The target was a DUF1871 family protein from Clostridiaceae, possibly a single domain of it. Its binding site lay mostly on loops, with a few residues from adjoining helices. The binder was a 92-residue minibinder.

Target sequence: MREILDFNTVKKHIDEWDPIDLLAFCPNDEYDGESRMIVDSFHKENDLGKLIYNIFRESFGESTFRKSLEECNQVAQKIMKSIKDLKYKIR

Starting design: MEEIDIFNLANPAIRRRFRRLFRSLLSDGESVEEAKEEFNERFRDVLLKKIDPNPDPKENERIIRKYMDQFEDFVLDLLREVQEELEEEEEQ

A model of the two together, with the target as the first chain:
Amino acid sequence: MREILDFNTVKKHIDEWDPIDLLAFCPNDEYDGESRMIVDSFHKENDLGKLIYNIFRESFGESTFRKSLEECNQVAQKIMKSIKDLKYKIR
Amino acid sequence: MEEIDIFNLANPAIRRRFRRLFRSLLSDGESVEEAKEEFNERFRDVLLKKIDPNPDPKENERIIRKYMDQFEDFVLDLLREVQEELEEEEEQ
Repeated sequence: MREILDFNTVKKHIDEWDPIDLLAFCPNDEYDGESRMIVDSFHKENDLGKLIYNIFRESFGESTFRKSLEECNQVAQKIMKSIKDLKYKIR
Repeated sequence: MEEIDIFNLANPAIRRRFRRLFRSLLSDGESVEEAKEEFNERFRDVLLKKIDPNPDPKENERIIRKYMDQFEDFVLDLLREVQEELEEEEEQ
């Protein structure tokens, strides 16, 4: 079954974002669990920005994940633009 | 002086991630002291990225020392905890 979001695209944007500052310490797969949860949970009817926000709050707690919903929406917009661009390049 | 937005090692999710790192370092043969220094080197880099460009090196060093001191007991306690776990596994 094909995923709606490309995992590597989500991973690229989540890792570039590095919202907890972990990638200086840890292997490049540190956020892969969160990125997989985003890909697995996303469907046409949910809001990607809110999904990212909720996943990171659940994973790290409110005291550690301090990014706003607005920032998560910005990350979501970058992801969706990259997905759209991939779609046009393939075609 | 600005407060830096940085993770808290007392948070269980953060502790799990750093337990994984520390387990890898100690299994590769590093001492607790060596692993602590490696954490501090990486932590210094993270802190420097979060401090705005600042022409006063003394202030940058004060901020870095403050956060390293704040985290030191947590880092050492976690490293010793992981070391004990690895030693128990070797006995079994």

Target Phe25 lay against binder Phe7, Phe18, Phe39, Arg42, Phe43 and Val46, while target Phe60 met binder Ala13, Ile14 and Arg17. Salt bridges engaged target Asp21, Asp29, Glu30, Glu34 and Arg66. Each step altered the working design, meaning the best one found so far. All structures and effects on binding were computed rather than measured.

## Step 1: Ile6, Phe7 and Phe39

Changing Ile6 to Leu, Phe7 to Met and Phe39 to Tyr was predicted to be unfavorable for binding. Both phenylalanines had rested on target Phe25, with Phe7 also reaching target Leu22, while Ile6 had only grazed target Arg66. The variant could not be placed reliably on the target, and no single change could be blamed. The starting design was retained.

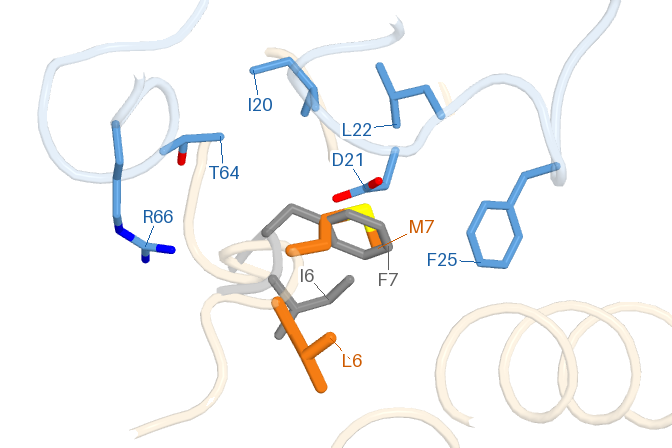
Phe7 to Met and Ile6 to Leu are overlaid on the earlier pose, with old side chains gray, new ones orange, and target residues including Leu22, Phe25 and Arg66 blue. Each close-up shows one of several predicted models, with close polar atoms joined by dashes; only those that persist from model to model count as bonds in the text.

## Step 2: Asp5 and Glu88

Changing Asp5 to His and Glu88 to Ala probably improved binding, according to the prediction. Asp5 had formed a salt bridge with target Arg66. Histidine instead lay against that arginine and hydrogen-bonded to both it and the backbone of target Thr64, while binder Ile14 gained contact with target Leu22. Position 88 had no lasting contact before or after, making His5 the likelier contributor, although it was not tested alone. Both changes were kept.

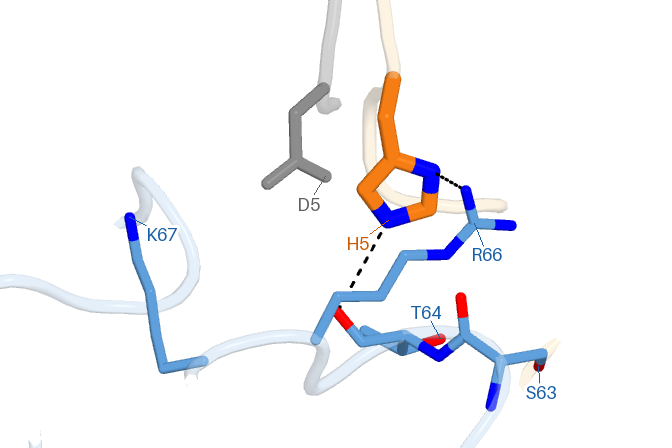
Asp5 to His is shown with target Thr64 and Arg66.

## Step 3: Phe7 and Phe43

The mutant combining Phe7 to Leu and Phe43 to Leu was classified as reducing predicted affinity. Both rings had touched target Phe25, and no dependable complex emerged without them. Leucine is hydrophobic but smaller and not flat, so it may have enclosed the target ring less well. Neither change was kept.

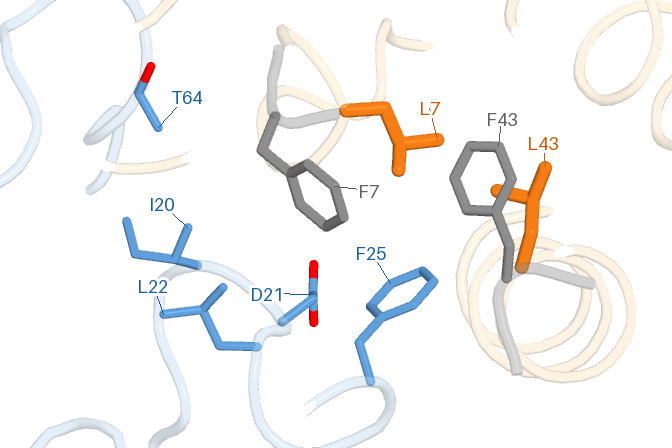
Phe7 to Leu and Phe43 to Leu are shown with target Leu22 and Phe25.

## Step 4: His5 and Phe7

With His5 changed to Tyr and Phe7 to Ile, predicted binding trailed far behind that of the working design. The original pair had engaged target Thr64, Arg66, Leu22 and Phe25. A larger ring at position 5 and a branched side chain at 7 may have fitted poorly, but the variant's placement was too uncertain to tell. It was discarded.

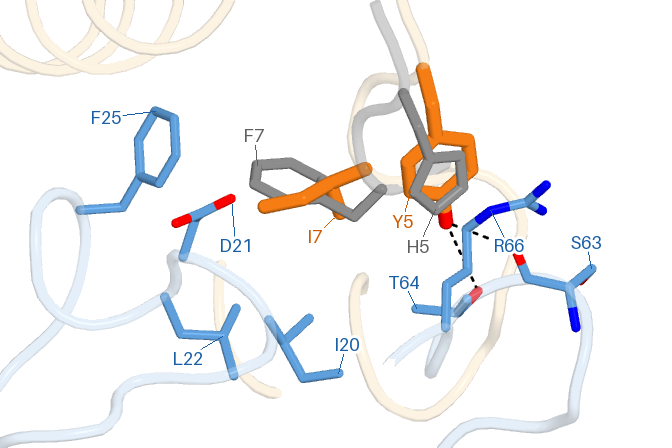
His5 to Tyr and Phe7 to Ile are shown with target Leu22, Phe25, Thr64 and Arg66.

## Step 5: His5 and Arg42

Changing His5 to Asn and Arg42 to Trp was computed to be strongly unfavorable for binding. Arg42 had lain along target Ala24 and Phe25, hydrogen-bonding to the latter's backbone. Bulky tryptophan may have crowded this loop, though the loss of His5 could also have mattered. No reliable complex was obtained, and the working design stood.

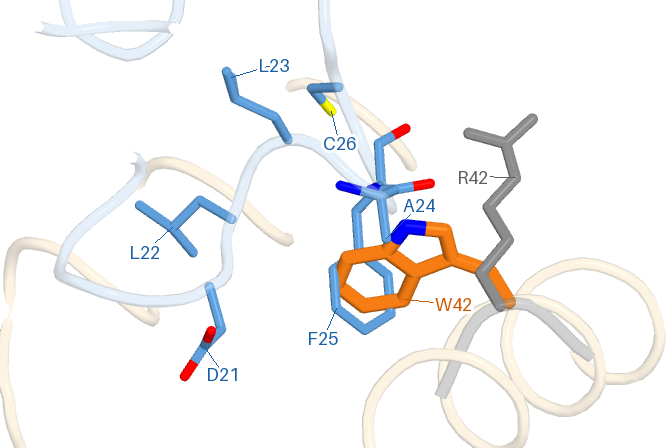
Arg42 to Trp is overlaid on the earlier pose beside target Ala24 and Phe25.

## Step 6: Lys49

Changing Lys49 to Arg probably made no difference to modelled binding. Lysine had no persistent target contact, and arginine only brushed target Asp18. The same charge at the edge of the interface apparently added little, and Lys49 stayed.

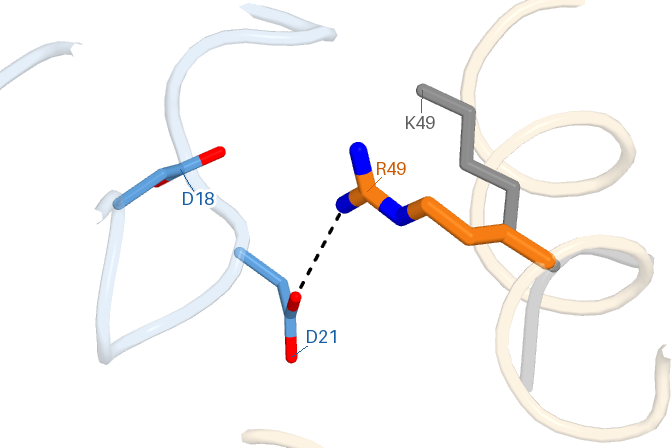
Lys49 to Arg is shown with target Asp18 and Asp21.

## Step 7: Asn8

The Asn8 to Asp mutant was classified as neutral for predicted affinity. Neither side chain engaged the target consistently, which probably explained why the added charge mattered so little. The change was not adopted at this step.

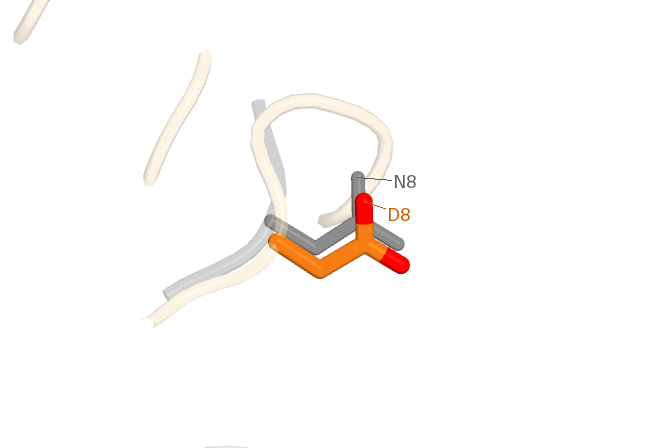
Asn8 to Asp is shown with no target residue near enough to draw.

## Step 8: Ser24

Predicted binding by the Ser24 to Ile variant surpassed that of the working design. Serine had made no lasting contact, whereas isoleucine just reached target Pro27. Meanwhile, binder Ile14 lost contact with target Leu22. A nonpolar side chain suits a proline ring, but so light a touch did not fully explain the gain. Ile24 was carried forward.

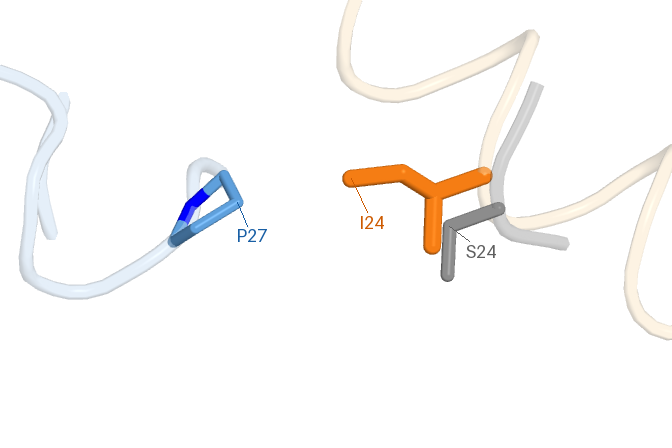
Ser24 to Ile is shown with target Pro27.

## Step 9: Arg17 and Leu21

Changing Arg17 to Lys and Leu21 to Met was predicted to be highly unfavorable for binding. Arg17 had formed salt bridges with target Glu30 and Glu34, hydrogen-bonded to the Glu30 backbone and leaned on target Phe60. Binder Leu21 had touched target Phe25. The variant had no trustworthy placement, and this step alone could not separate the two changes. Both were dropped.

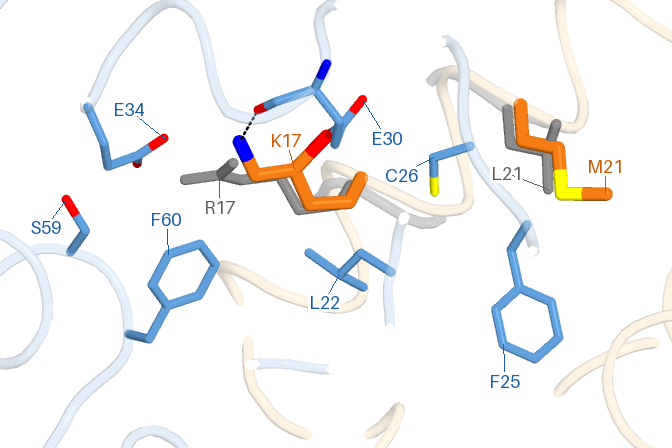
Arg17 to Lys and Leu21 to Met are shown with target Phe25, Glu30, Glu34 and Phe60.

## Step 10: Arg17

Changing Arg17 to Lys alone probably impaired binding severely, as modelled. Again no reliable complex formed, so positive charge was evidently insufficient here. Arginine's flat guanidinium group donates hydrogen bonds in several directions, and lysine's compact amino group presumably could not span both target glutamates and the backbone. Arg17 remained.

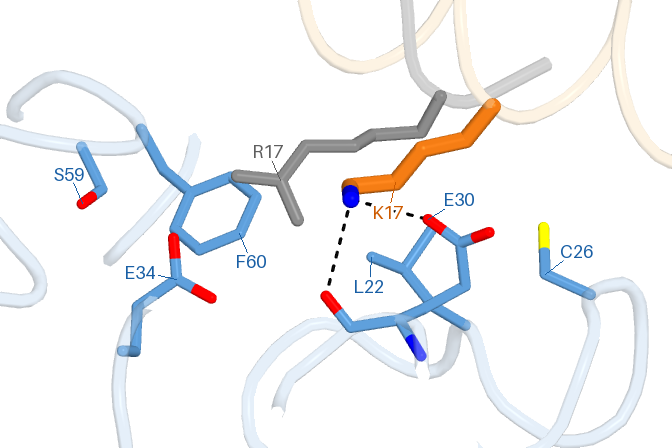
Arg17 to Lys is shown with target Glu30, Glu34 and Phe60.

## Step 11: Phe7 and Lys50

The mutant combining Phe7 to Met and Lys50 to His was classified as lowering predicted affinity. Methionine lost the ring's contacts with target Leu22 and Phe25. His50 still touched target Asp21, with a hydrogen bond replacing the salt bridge. Elsewhere, binder His5 lost its hydrogen bond to target Arg66, and binder Phe18 left target Leu22. The pattern suggested that Phe7 helped seat its neighbours, and the pair was rejected.

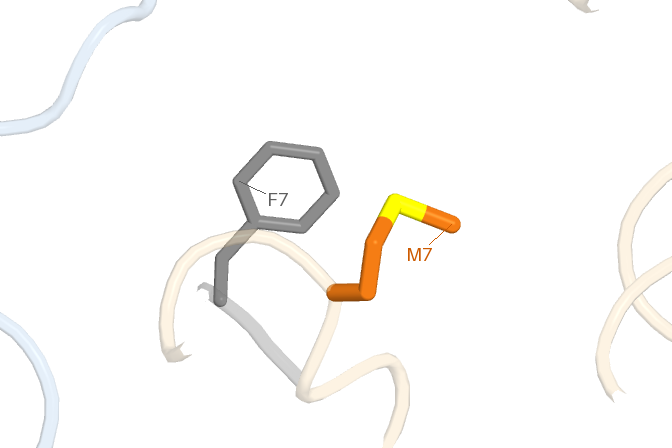
Phe7 to Met is shown with the old binder overlaid on the new pose and no target residue near enough to draw.

## Step 12: His5 and Arg20

With His5 changed to Tyr and Arg20 to His, computed binding fell far below that of the working design. His5 had engaged target Arg66, and Arg20 had paired with target Asp29 and Glu30. Histidine, shorter and mostly uncharged, would be unlikely to preserve those salt bridges. With no dependable structure, the share of each change remained unknown, and neither was kept.

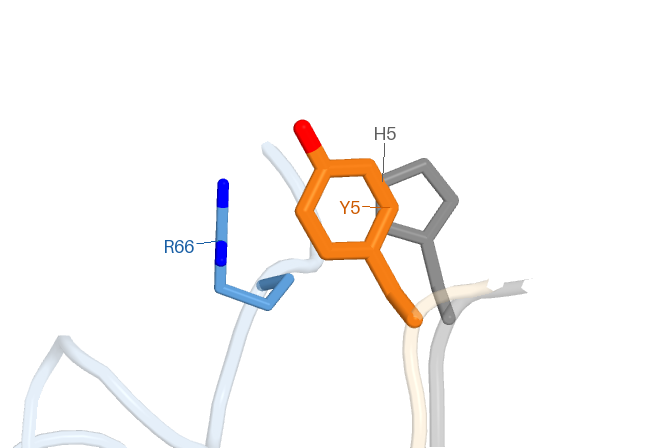
His5 to Tyr is shown with target Arg66.

## Step 13: Asn8 and Arg42

Changing Asn8 to Asp and Arg42 to Asn was predicted to be favorable for binding. Arg42 had hydrogen-bonded to the backbone of target Phe25. Asparagine bonded to that of target Ala24 instead and rested against both residues. Asp8 still lacked a steady contact and had been neutral alone, so the gain probably came from a short polar side chain fitting the target loop at position 42. Both changes entered the working design.

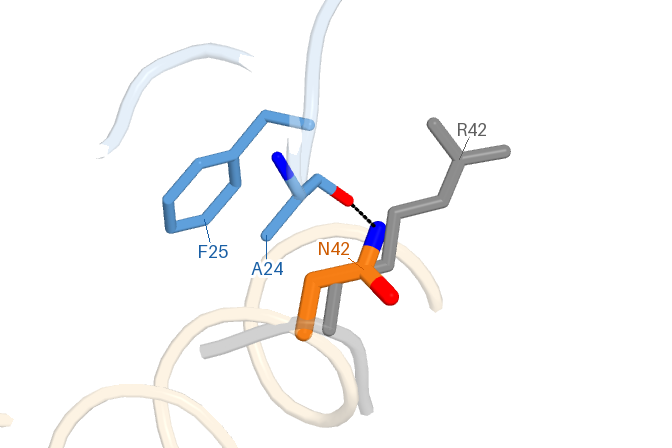
Arg42 to Asn is shown with target Ala24 and Phe25.

## Step 14: His5 and Phe18

Changing His5 to Phe and Phe18 to Ile probably weakened modelled binding greatly. Position 5 traded its hydrogen bond and packing with target Arg66 for contacts with target Ile20, Asp21 and Thr64. Phe18 had covered target Leu22 and Phe25, whereas isoleucine merely grazed target Cys26. Binder Asn42 also lost its hydrogen bond. The new contacts apparently could not offset these losses, and the variant was set aside.

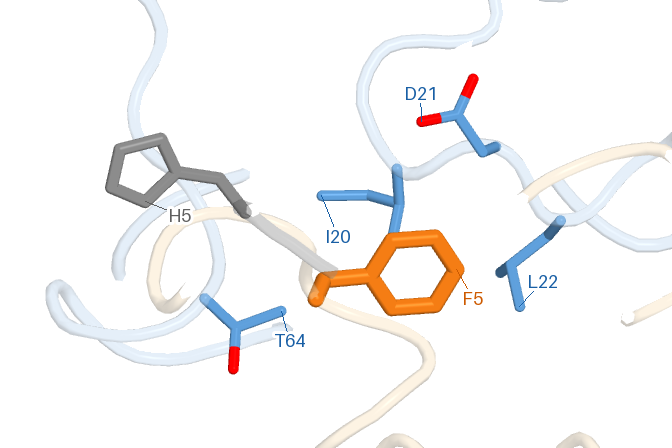
His5 to Phe is shown with the old binder overlaid on the new pose, beside target Ile20, Asp21 and Thr64.

## Step 15: Phe39

The Phe39 to Tyr mutant was classified as sharply reducing predicted affinity. Tyrosine stayed against target Phe25 and added a hydrogen bond to its backbone. Binder Ile14, Leu21 and Phe71 gained contacts with target Leu22, Pro27 and Phe25, respectively, while binder Asn42 lost its packing against target Ala24. These contacts did not explain the large decline. The working design was unchanged.

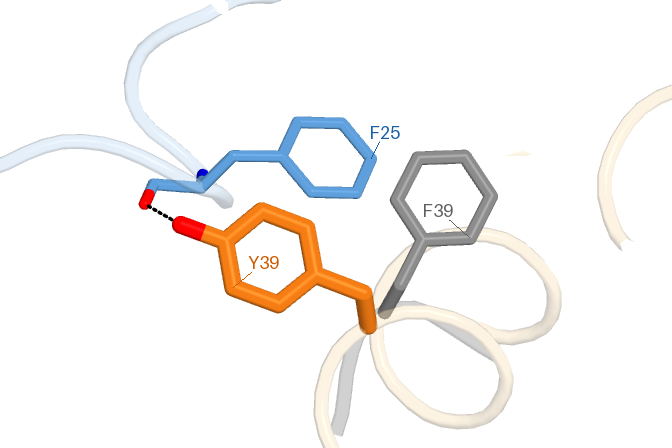
Phe39 to Tyr is shown with target Phe25.

## Step 16: Leu21, Phe39 and Lys50

With Leu21 changed to Ala, Phe39 to Tyr and Lys50 to His, predicted binding surpassed that of the working design. Leu21 had touched target Phe25 and Cys26, and alanine retained only the latter. Tyr39 again bonded to the backbone of target Phe25, and His50 replaced the salt bridge to target Asp21 with a hydrogen bond. Binder Glu2 gained a salt bridge to target Arg66 and binder Phe71 reached target Phe25, while binder His5, Phe18 and Asn42 lost some packing.

Because Tyr39 had fared badly alone, its effect appeared to depend on its surroundings. The smaller Ala21 may have made room around target Phe25, although no variant isolated it. All three changes were kept.

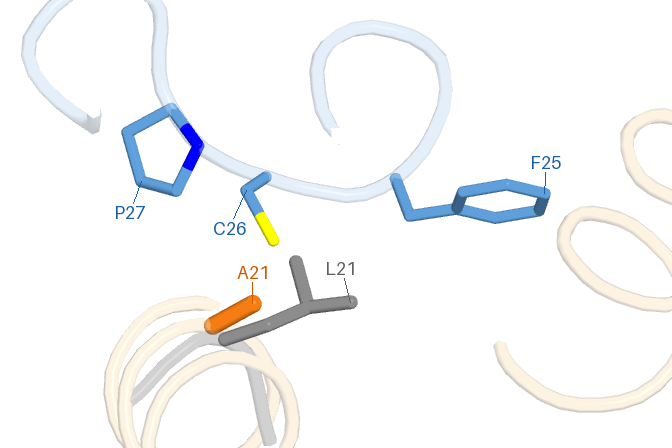
Leu21 to Ala is shown with target Phe25, Cys26 and Pro27.

## The resulting design

Step 16 gave the best design, with a confidently modelled interface and predicted binding far better than at the start. It carried His5, Asp8, Ala21, Ile24, Tyr39, Asn42, His50 and Ala88.

Final design: MEEIHIFDLANPAIRRRFRRAFRILLSDGESVEEAKEEYNENFRDVLLKHIDPNPDPKENERIIRKYMDQFEDFVLDLLREVQEELEAEEEQ

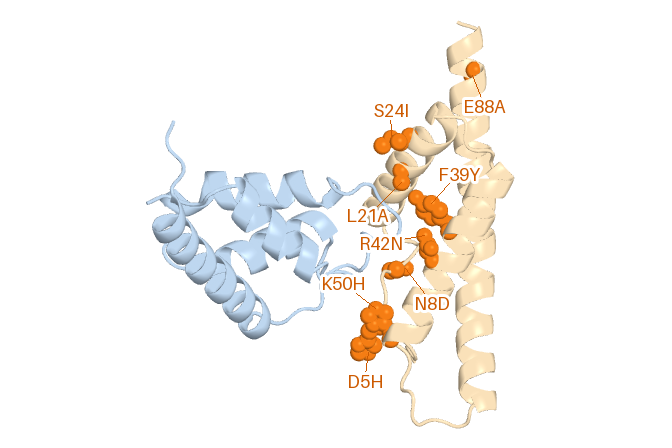
The final complex is shown with the target pale blue, the binder pale orange and side chains that differ from the start as orange spheres.

The predictions favored a largely aromatic enclosure for target Phe25, built from binder Phe7, Phe18, Tyr39, Phe43, Val46 and Phe71. They also favored Arg17 and Arg20 facing the acidic patch of target Asp29, Glu30 and Glu34, and a short polar Asn42 against the target backbone. Binder Asn11, Ala13 and Ile14, which were never varied, held the region around target Phe60 and Thr64. Polar partners served the charged edges, with binder His50 at target Asp21 and binder Glu2 at target Arg66.

The clearest changes to avoid were lysine at position 17 and Tyr39 on its own, since tyrosine was favored only alongside Ala21 and His50. On the less direct evidence of combined changes, the predictions also disfavored nonaromatic side chains at positions 7, 18 and 43, tyrosine or phenylalanine at 5, histidine at 20 and tryptophan at 42.